# Fitting a nanobody to a helix-turn-helix DNA binding domain protein

A phenylalanine projects from a helix of our target, a helix-turn-helix DNA binding domain protein, into a site that mixes nonpolar and charged side chains. All structures and outcomes described here are a model's predictions, plausible but untested by experiment.

Target sequence: MNERAQFLVKYLADQHGIGITEDIAREDISTQVDRVAERMRIGRQAAKYYVTEDYLRKFGDFVANAIREAQAADPRRGLRAVPPAD

Starting nanobody: EVQLVESGGGLVQPGRSLTLSCAASGFTVSTVLAGWYRQAPGKQRELVAAIAQHITVYADSVKGRFTISRDNAKNSIYLQMNSLRPEDTALYYCAIKRVDFFLGFPTTGEWYWGQGTQVTVSS

Modelled complex:
């Protein structure tokens, strides 16, 4: 289900001015589910239960702050998120 | 301990391509904020590209020409540089900061910087 991905896309755009695609959001969410599953030693289906909208708000804030930190080392330009180039 | 080794720089003609590599040891790159920075003589260091999780950002001057990527299997960060121009001439640095996010709890570490690899674009 892509509802979680759509939530993250909207949250990053609305709260942080960061535009990402739904494909990127799905990949980020999938990575977070895998991390929860590994760190808690539970199945992936069980781990999905932990990756809620509240989790994704905190995750989005975390990523946005990381990007701002990288930009603080380069004060001449703002950062803009882009899809993976492949 | 934590070490970053950059490679891939060199002297190339305008319009050519280079791939910079940043091999990390002492931590796993899947949980980092990573960036490529460059500094030309007499100028301030500037961000070229950064990656956080799967989100990438670029300086306007390189957008569409450069691509940052992460290869977790090789524990490395890359910068693919296409359509190189003389103004891309600089010492390029890899920088990595350990960051983690687990169950709503972010943690951050220190920045680590490589020694730099020279890229020279000249006719």
């Amino acid at each position: 289900m892509n509802e979680r991905a759509q939530f993250l896309v909207k949250y990053l755009a609305d709260q942080h001015g960061i535009g990402i695609t739904e494909d990127i959001a799905r990949e980020d969410i999938s990575t977070q589910v895998d991390r929860v599953a590994e760190r808690m030693r539970i199945g992936r289906q069980a781990a999905k239960y932990y990756v809620t909208e509240d989790y994704l708000r905190k995750f989005g804030d975390f990523v946005a702050n990381a990007i701002r930190e990288a930009q603080a080392a380069d004060p001449r330009r703002g950062l803009r998120a882009v899809p993976p180039a492949d | 301990e934590v070490q970053l080794v950059e490679s891939g720089g060199g002297l190339v003609q305008p319009g050519r391509s280079l791939t910079l590599s940043c091999a990390a040891s002492g931590f796993t790159v899947s949980t980092v904020l990573a960036g490529w920075y460059r500094q030309a003589p007499g100028k301030q260091r500037e961000l070229v590209a950064a990656i956080a999780q799967h989100i990438t950002v670029y300086a306007d001057s390189v957008k569409g020409r450069f691509t940052i990527s992460r290869d977790n299997a090789k524990n490395s960060i890359y910068l693919q540089m296409n359509s190189l121009r003389p103004e891309d001439t600089a010492l390029y640095y890899c920088a990595i900061k350990r960051v983690d996010f687990f169950l709503g709890f972010p943690t951050t570490g220190e920045w680590y910087w490589g020694q730099g690899t020279q890229v020279t674009v000249s006719s």

Numbering runs sequentially along each chain and follows no antibody scheme. The phenylalanine is target Phe62, initially met by Val99, Phe101 and Pro106 of the binder's CDR3 loop. Each mutant is built from the current lead, the best design so far, and compared with it.

## Gln53Glu

Carrying Gln53Glu, the binder is predicted to bind better than the starting design. This CDR2 residue still rests against target Phe59, and its new carboxylate forms a salt bridge with target Arg35, which also gains contacts from binder Phe101 and Phe102. These gains apparently outweigh repulsion from nearby target Asp28. The mutant becomes the current lead.

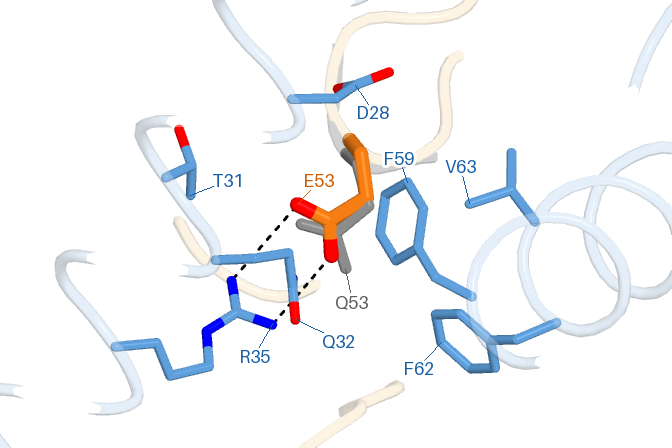
Gln53Glu, with the old side chain gray, the new one orange and target residues, including Asp28, Arg35 and Phe59, blue. Here and below, any dashes link polar atoms that lie close in one sampled model; some don't hold up in repeat predictions, and the text doesn't count them.

## Phe101Ala and Leu103Phe

Once Phe101Ala and Leu103Phe are made, the binder is expected to grip more loosely than the current lead. Phe101 lies against target Tyr55, Lys58, Phe59 and Phe62 and makes a backbone hydrogen bond to Arg35, whereas alanine holds no lasting contact. At position 103, phenylalanine keeps leucine's contacts with target Val36 and Met40 but loses Tyr50. The binder shifts, and neither substitution can be blamed alone.

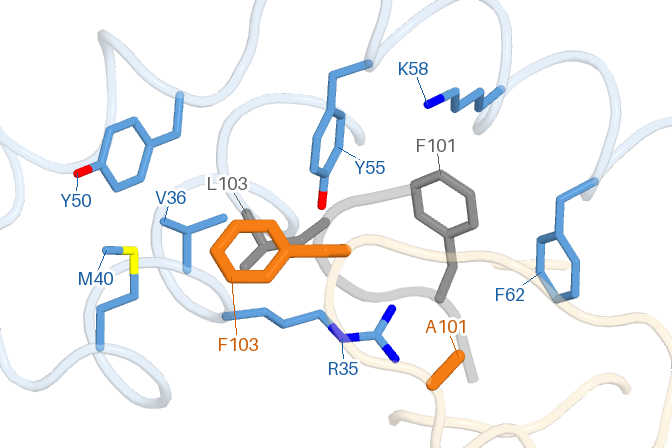
Phe101Ala and Leu103Phe among target Val36, Met40, Tyr50, Tyr55 and Phe62.

## Thr31Ser

According to the model, Thr31Ser likely leaves binding unchanged. Either side chain at this CDR1 position only grazes target Arg35, so the missing methyl group probably contributes little. The current lead keeps threonine.

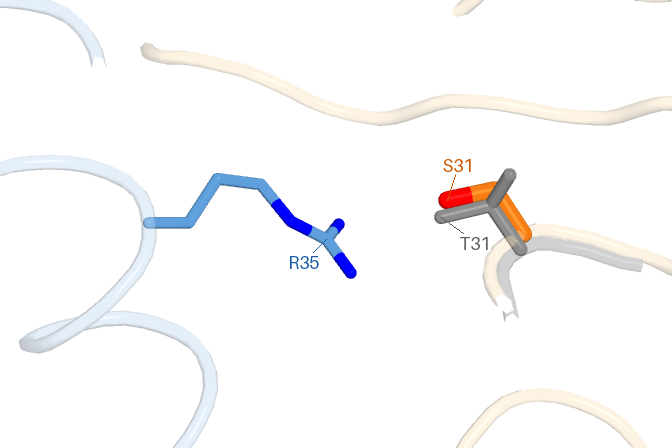
Thr31Ser beside target Arg35.

## Leu103Thr

With Leu103Thr, the binder is predicted to bind worse than the current lead. Leucine reaches a hydrophobic patch formed by target Val36, Met40 and Tyr50, while threonine finds no stable partner, presumably because it is too short and polar. The salt bridge from binder Asp100 to target Arg35 also disappears. Leucine stays.

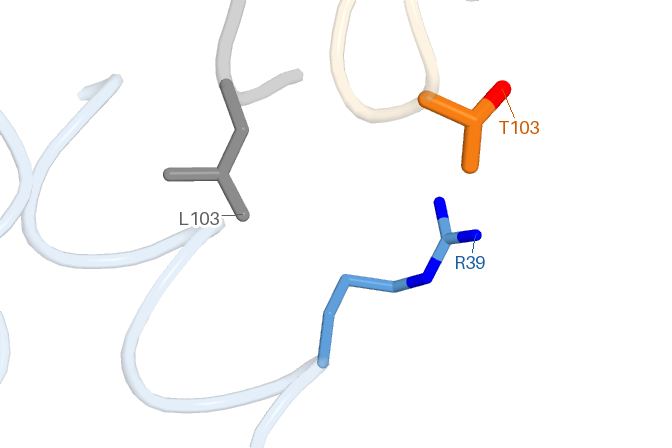
Leu103Thr near target Arg39, with the old binder superimposed on the new pose.

## Phe101Ile

Once Phe101Ile is made, the modelled grip is far looser. Isoleucine merely brushes target Gln32, Arg35 and Tyr55. The binder repositions, bringing its Phe105 against target Tyr55, Lys58 and Phe62, yet this does not compensate. Hydrophobicity alone seems insufficient at position 101, where a flat ring may fit the aromatic surroundings better.

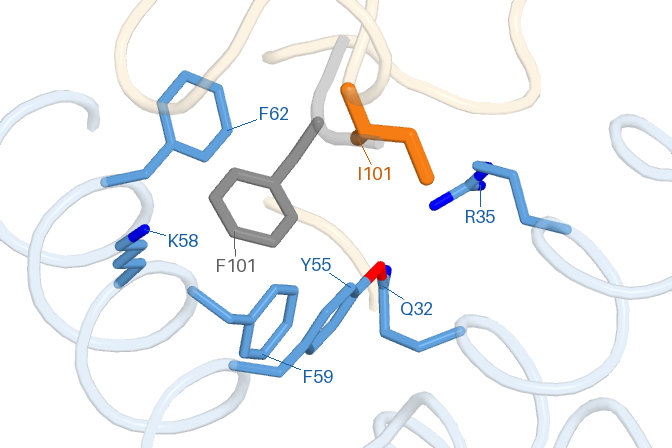
Phe101Ile with target Gln32, Arg35, Tyr55, Phe59 and Phe62.

## Val99Gly

The model suggests that Val99Gly has little effect on binding. Glycine gives up valine's contact with target Phe62, and binder Asp100 loses its salt bridge to target Arg35. The valine side chain appears dispensable, perhaps because other binder residues also cover Phe62, but the substitution is not adopted.

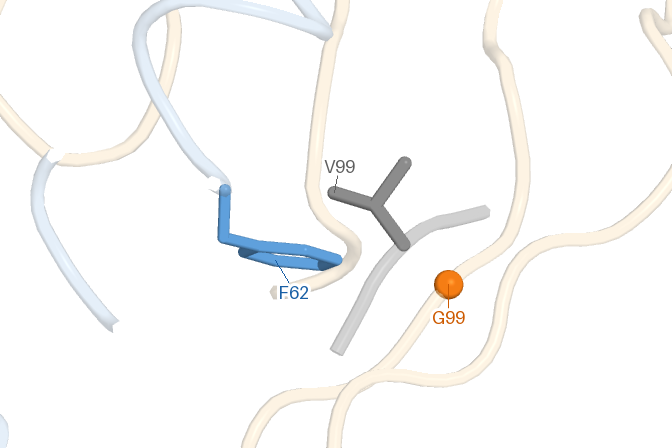
Val99Gly beside target Phe62.

## Phe101Glu

Carrying Phe101Glu, the binder is predicted to bind far worse than the current lead. The model cannot place this mutant reliably, so its contacts are unknown. A likely explanation is that the ring's packing is lost and a carboxylate is costly to bury among the target's aromatic residues.

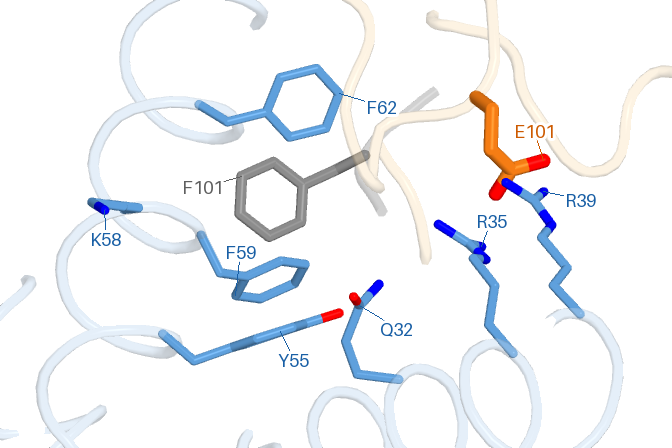
Phe101Glu superimposed on the earlier design's pose, near target Arg35, Tyr55, Phe59 and Phe62.

## Phe101Glu and Leu103Phe

Once Phe101Glu and Leu103Phe are combined, the expected grip is far looser than the current lead's. In a shifted pose, Glu101 only skims target Arg39 and Phe62, while Phe103 meets target Val36 and Tyr55, leaving Met40 and Tyr50. Binder Asp100 loses its salt bridges to target Arg35 and Arg39. A ring at 103 evidently does not replace the one removed from 101.

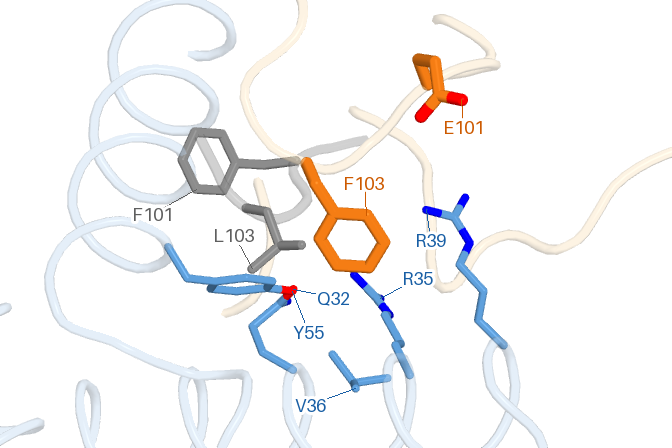
Phe101Glu and Leu103Phe near target Val36, Arg39 and Tyr55, with the old binder superimposed on the new pose.

## Pro106Ala

From what the model says, Pro106Ala likely enhances binding. Alanine touches target Phe62 as proline does. Elsewhere, binder Glu53 gains contact with target Val63, while binder Ala52 and Lys97 lose packing against target Ile67 and Glu69, respectively. These exchanges do not clearly explain the gain, though removing proline's backbone constraint may help the loop settle. This mutant becomes the current lead.

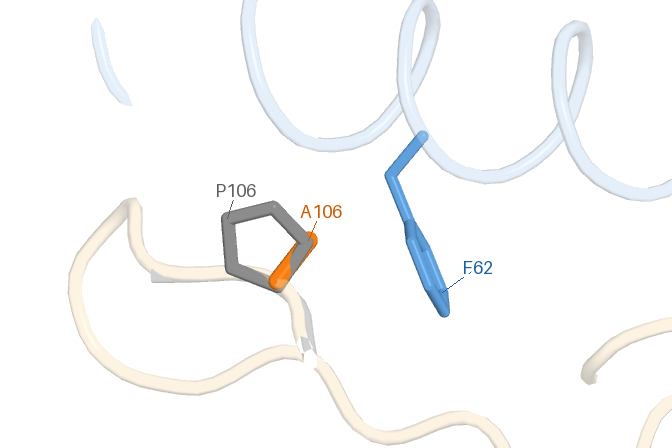
Pro106Ala beside target Phe62.

## Phe102Val

With Phe102Val, the binder is computed to bind worse than the current lead. Phenylalanine spans target Arg35, Val36 and Arg39, but the smaller valine reaches only the arginines. Binder Asp100 also loses its salt bridge to Arg39, and Phe101 its hydrogen bond to Arg35, suggesting that the ring steadies its neighbors in this design. Phenylalanine stays.

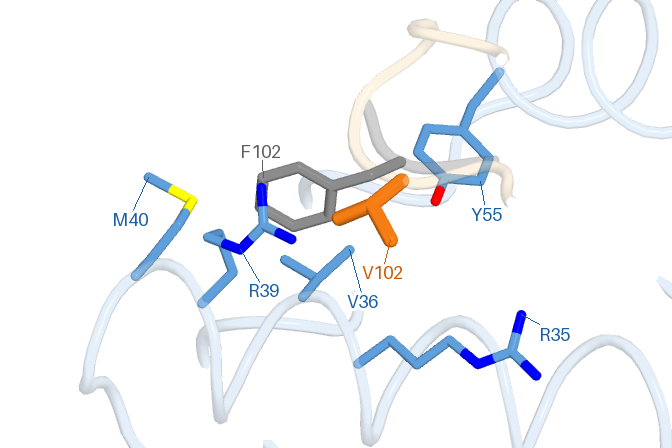
Phe102Val with target Arg35, Val36 and Arg39.

## Glu110Pro

Once Glu110Pro is made, the binder is expected to grip about as tightly as the current lead. This CDR3 glutamate scarcely reaches target Leu79, and proline makes no persistent contact, so little seems to be at stake. The current lead is unchanged.

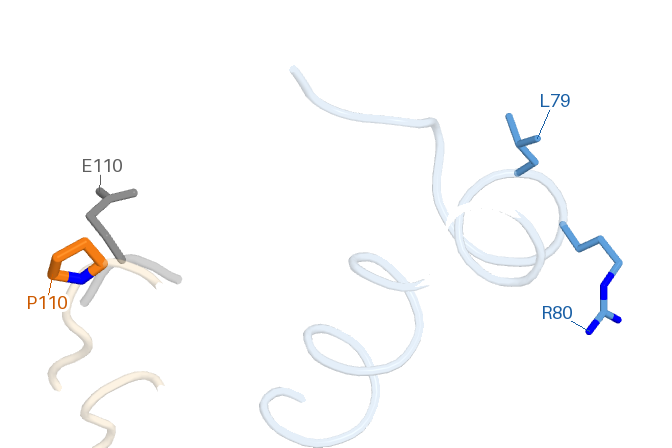
Glu110Pro near target Leu79 and Arg80.

## Phe101Val and Leu103Gly

The model indicates that Phe101Val with Leu103Gly likely diminishes binding greatly. Valine retains contact with target Phe59 and Phe62 and the backbone bond to Arg35, but loses Tyr55 and Lys58. Glycine gains a backbone hydrogen bond to target Tyr55 while abandoning Val36, Met40 and Tyr50. Lost nonpolar packing is the probable cause, though each substitution's share is unknown.

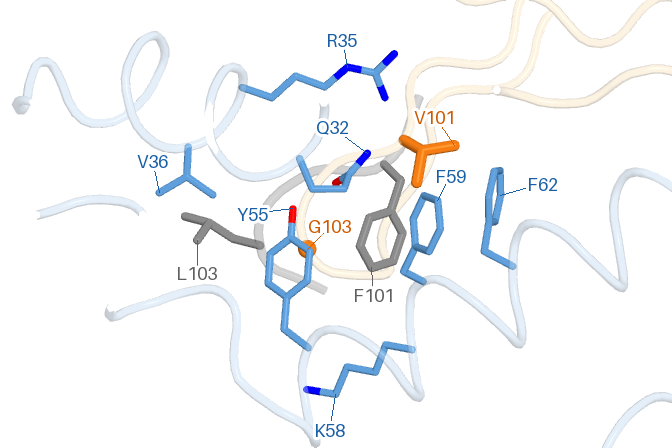
Phe101Val and Leu103Gly among target Arg35, Val36, Tyr55, Phe59 and Phe62.

## Val99Pro

Carrying Val99Pro, the binder is predicted to bind far worse than the current lead. Proline still touches target Phe62, but binder Glu53, His54 and Trp113 lose their respective contacts with target Val63, Thr31 and Pro75. Because glycine is tolerated here, the trouble probably lies in proline's restricted backbone or missing amide hydrogen.

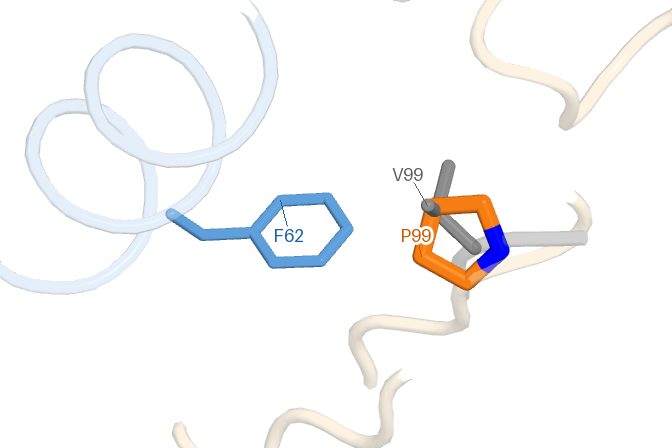
Val99Pro beside target Phe62.

## His54Val

Once His54Val is made, the modelled grip loosens. This CDR2 histidine lies against target Glu27, Asp28 and Thr31, hydrogen bonding to Asp28 through both side chain and backbone. Valine still touches the acidic pair but loses Thr31 and the hydrogen bonds. An acidic surface plausibly prefers a polar partner, and histidine is retained.

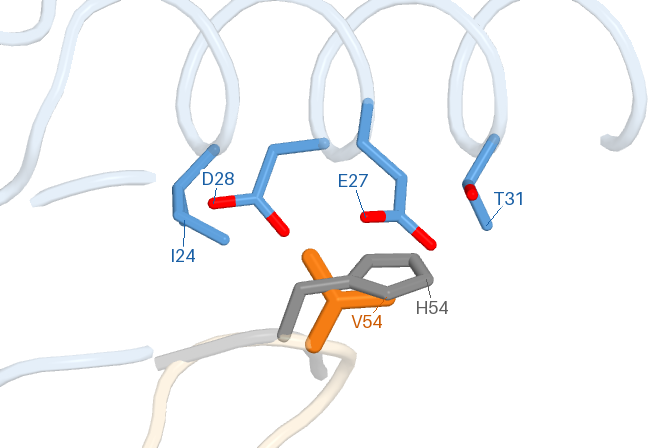
His54Val with target Ile24, Glu27, Asp28 and Thr31.

## Ala52Val

By the model's account, Ala52Val likely strengthens binding. Alanine at this CDR2 position hardly reaches target Val63, Ala66 and Ile67, whereas valine settles against Phe62 and Val63. Its extra methyl groups seem to fill space along the nonpolar helix face. The mutant becomes the current lead.

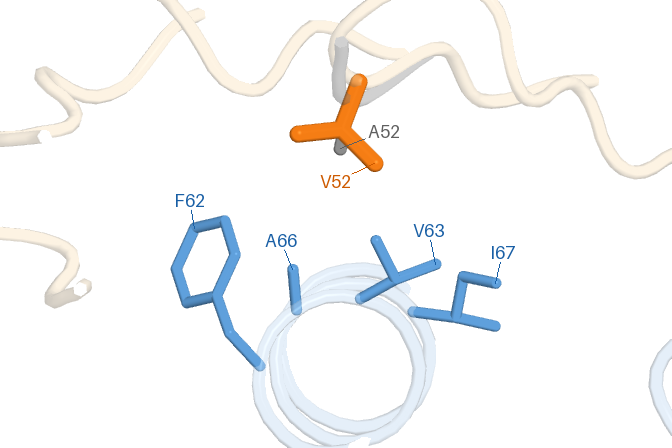
Ala52Val with target Phe62, Val63, Ala66 and Ile67.

## Phe102Val in the Val52 background

Carrying Phe102Val, the binder is now predicted to bind much like the current lead. In this background, Phe102 rests only on target Arg39, a contact valine preserves, and binder Phe101 picks up target Gln32 in the mutant. The substitution's cost thus seems to depend on how much the ring is doing beforehand. It is not adopted.

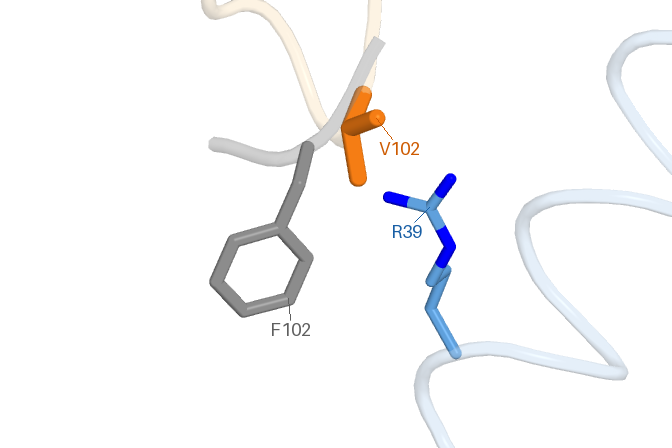
Phe102Val beside target Arg39.

## Val99Ala and Glu110Pro

Once Val99Ala and Glu110Pro are made, the binder is expected to grip more tightly than the current lead. Alanine keeps the contact with target Phe62, proline gives up glutamate's packing against target Leu79, and binder Leu103 gains a backbone hydrogen bond to target Tyr55. The loop may sit more favorably. Glu110Pro alone is neutral in an earlier background, but neither substitution is isolated in this one, so the credit goes to the pair. Both are kept.

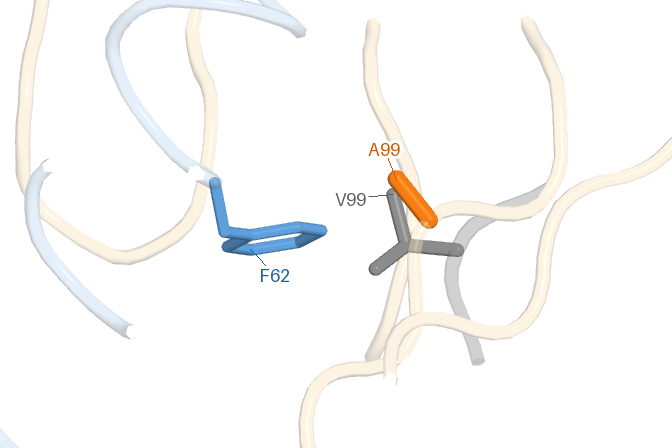
Val99Ala beside target Phe62.

## Ala52Val, Gln53Glu, Val99Ala, Pro106Ala and Glu110Pro together

The best design overall carries these five substitutions. Its interface is modelled with confidence, and it is predicted to bind far better than the starting nanobody.

Final sequence: EVQLVESGGGLVQPGRSLTLSCAASGFTVSTVLAGWYRQAPGKQRELVAAIVEHITVYADSVKGRFTISRDNAKNSIYLQMNSLRPEDTALYYCAIKRADFFLGFATTGPWYWGQGTQVTVSS

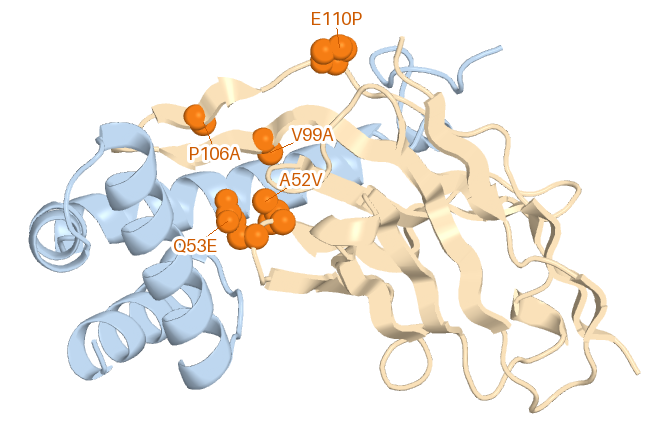
The final complex, with the target pale blue, the binder pale orange and the substituted side chains as orange spheres.

## What the target wants from a binder

The predictions favor, above all, phenylalanine at binder position 101, set against target Tyr55, Lys58, Phe59 and Phe62, supported by leucine at 103 on target Val36, Met40 and Tyr50. In CDR2, they favor valine at 52 for the nonpolar helix face, glutamate at 53 for target Arg35, and hydrogen-bonding histidine at 54 for target Asp28. Small alanines suit positions 106 and 99 beside target Phe62, the latter paired with proline at 110. Phenylalanine is the safer choice at 102, although its value depends on context.

The substitutions predicted to weaken binding, and so best avoided, are aliphatic or acidic replacements at 101, a short polar side chain at 103, valine at 54 and proline at 99.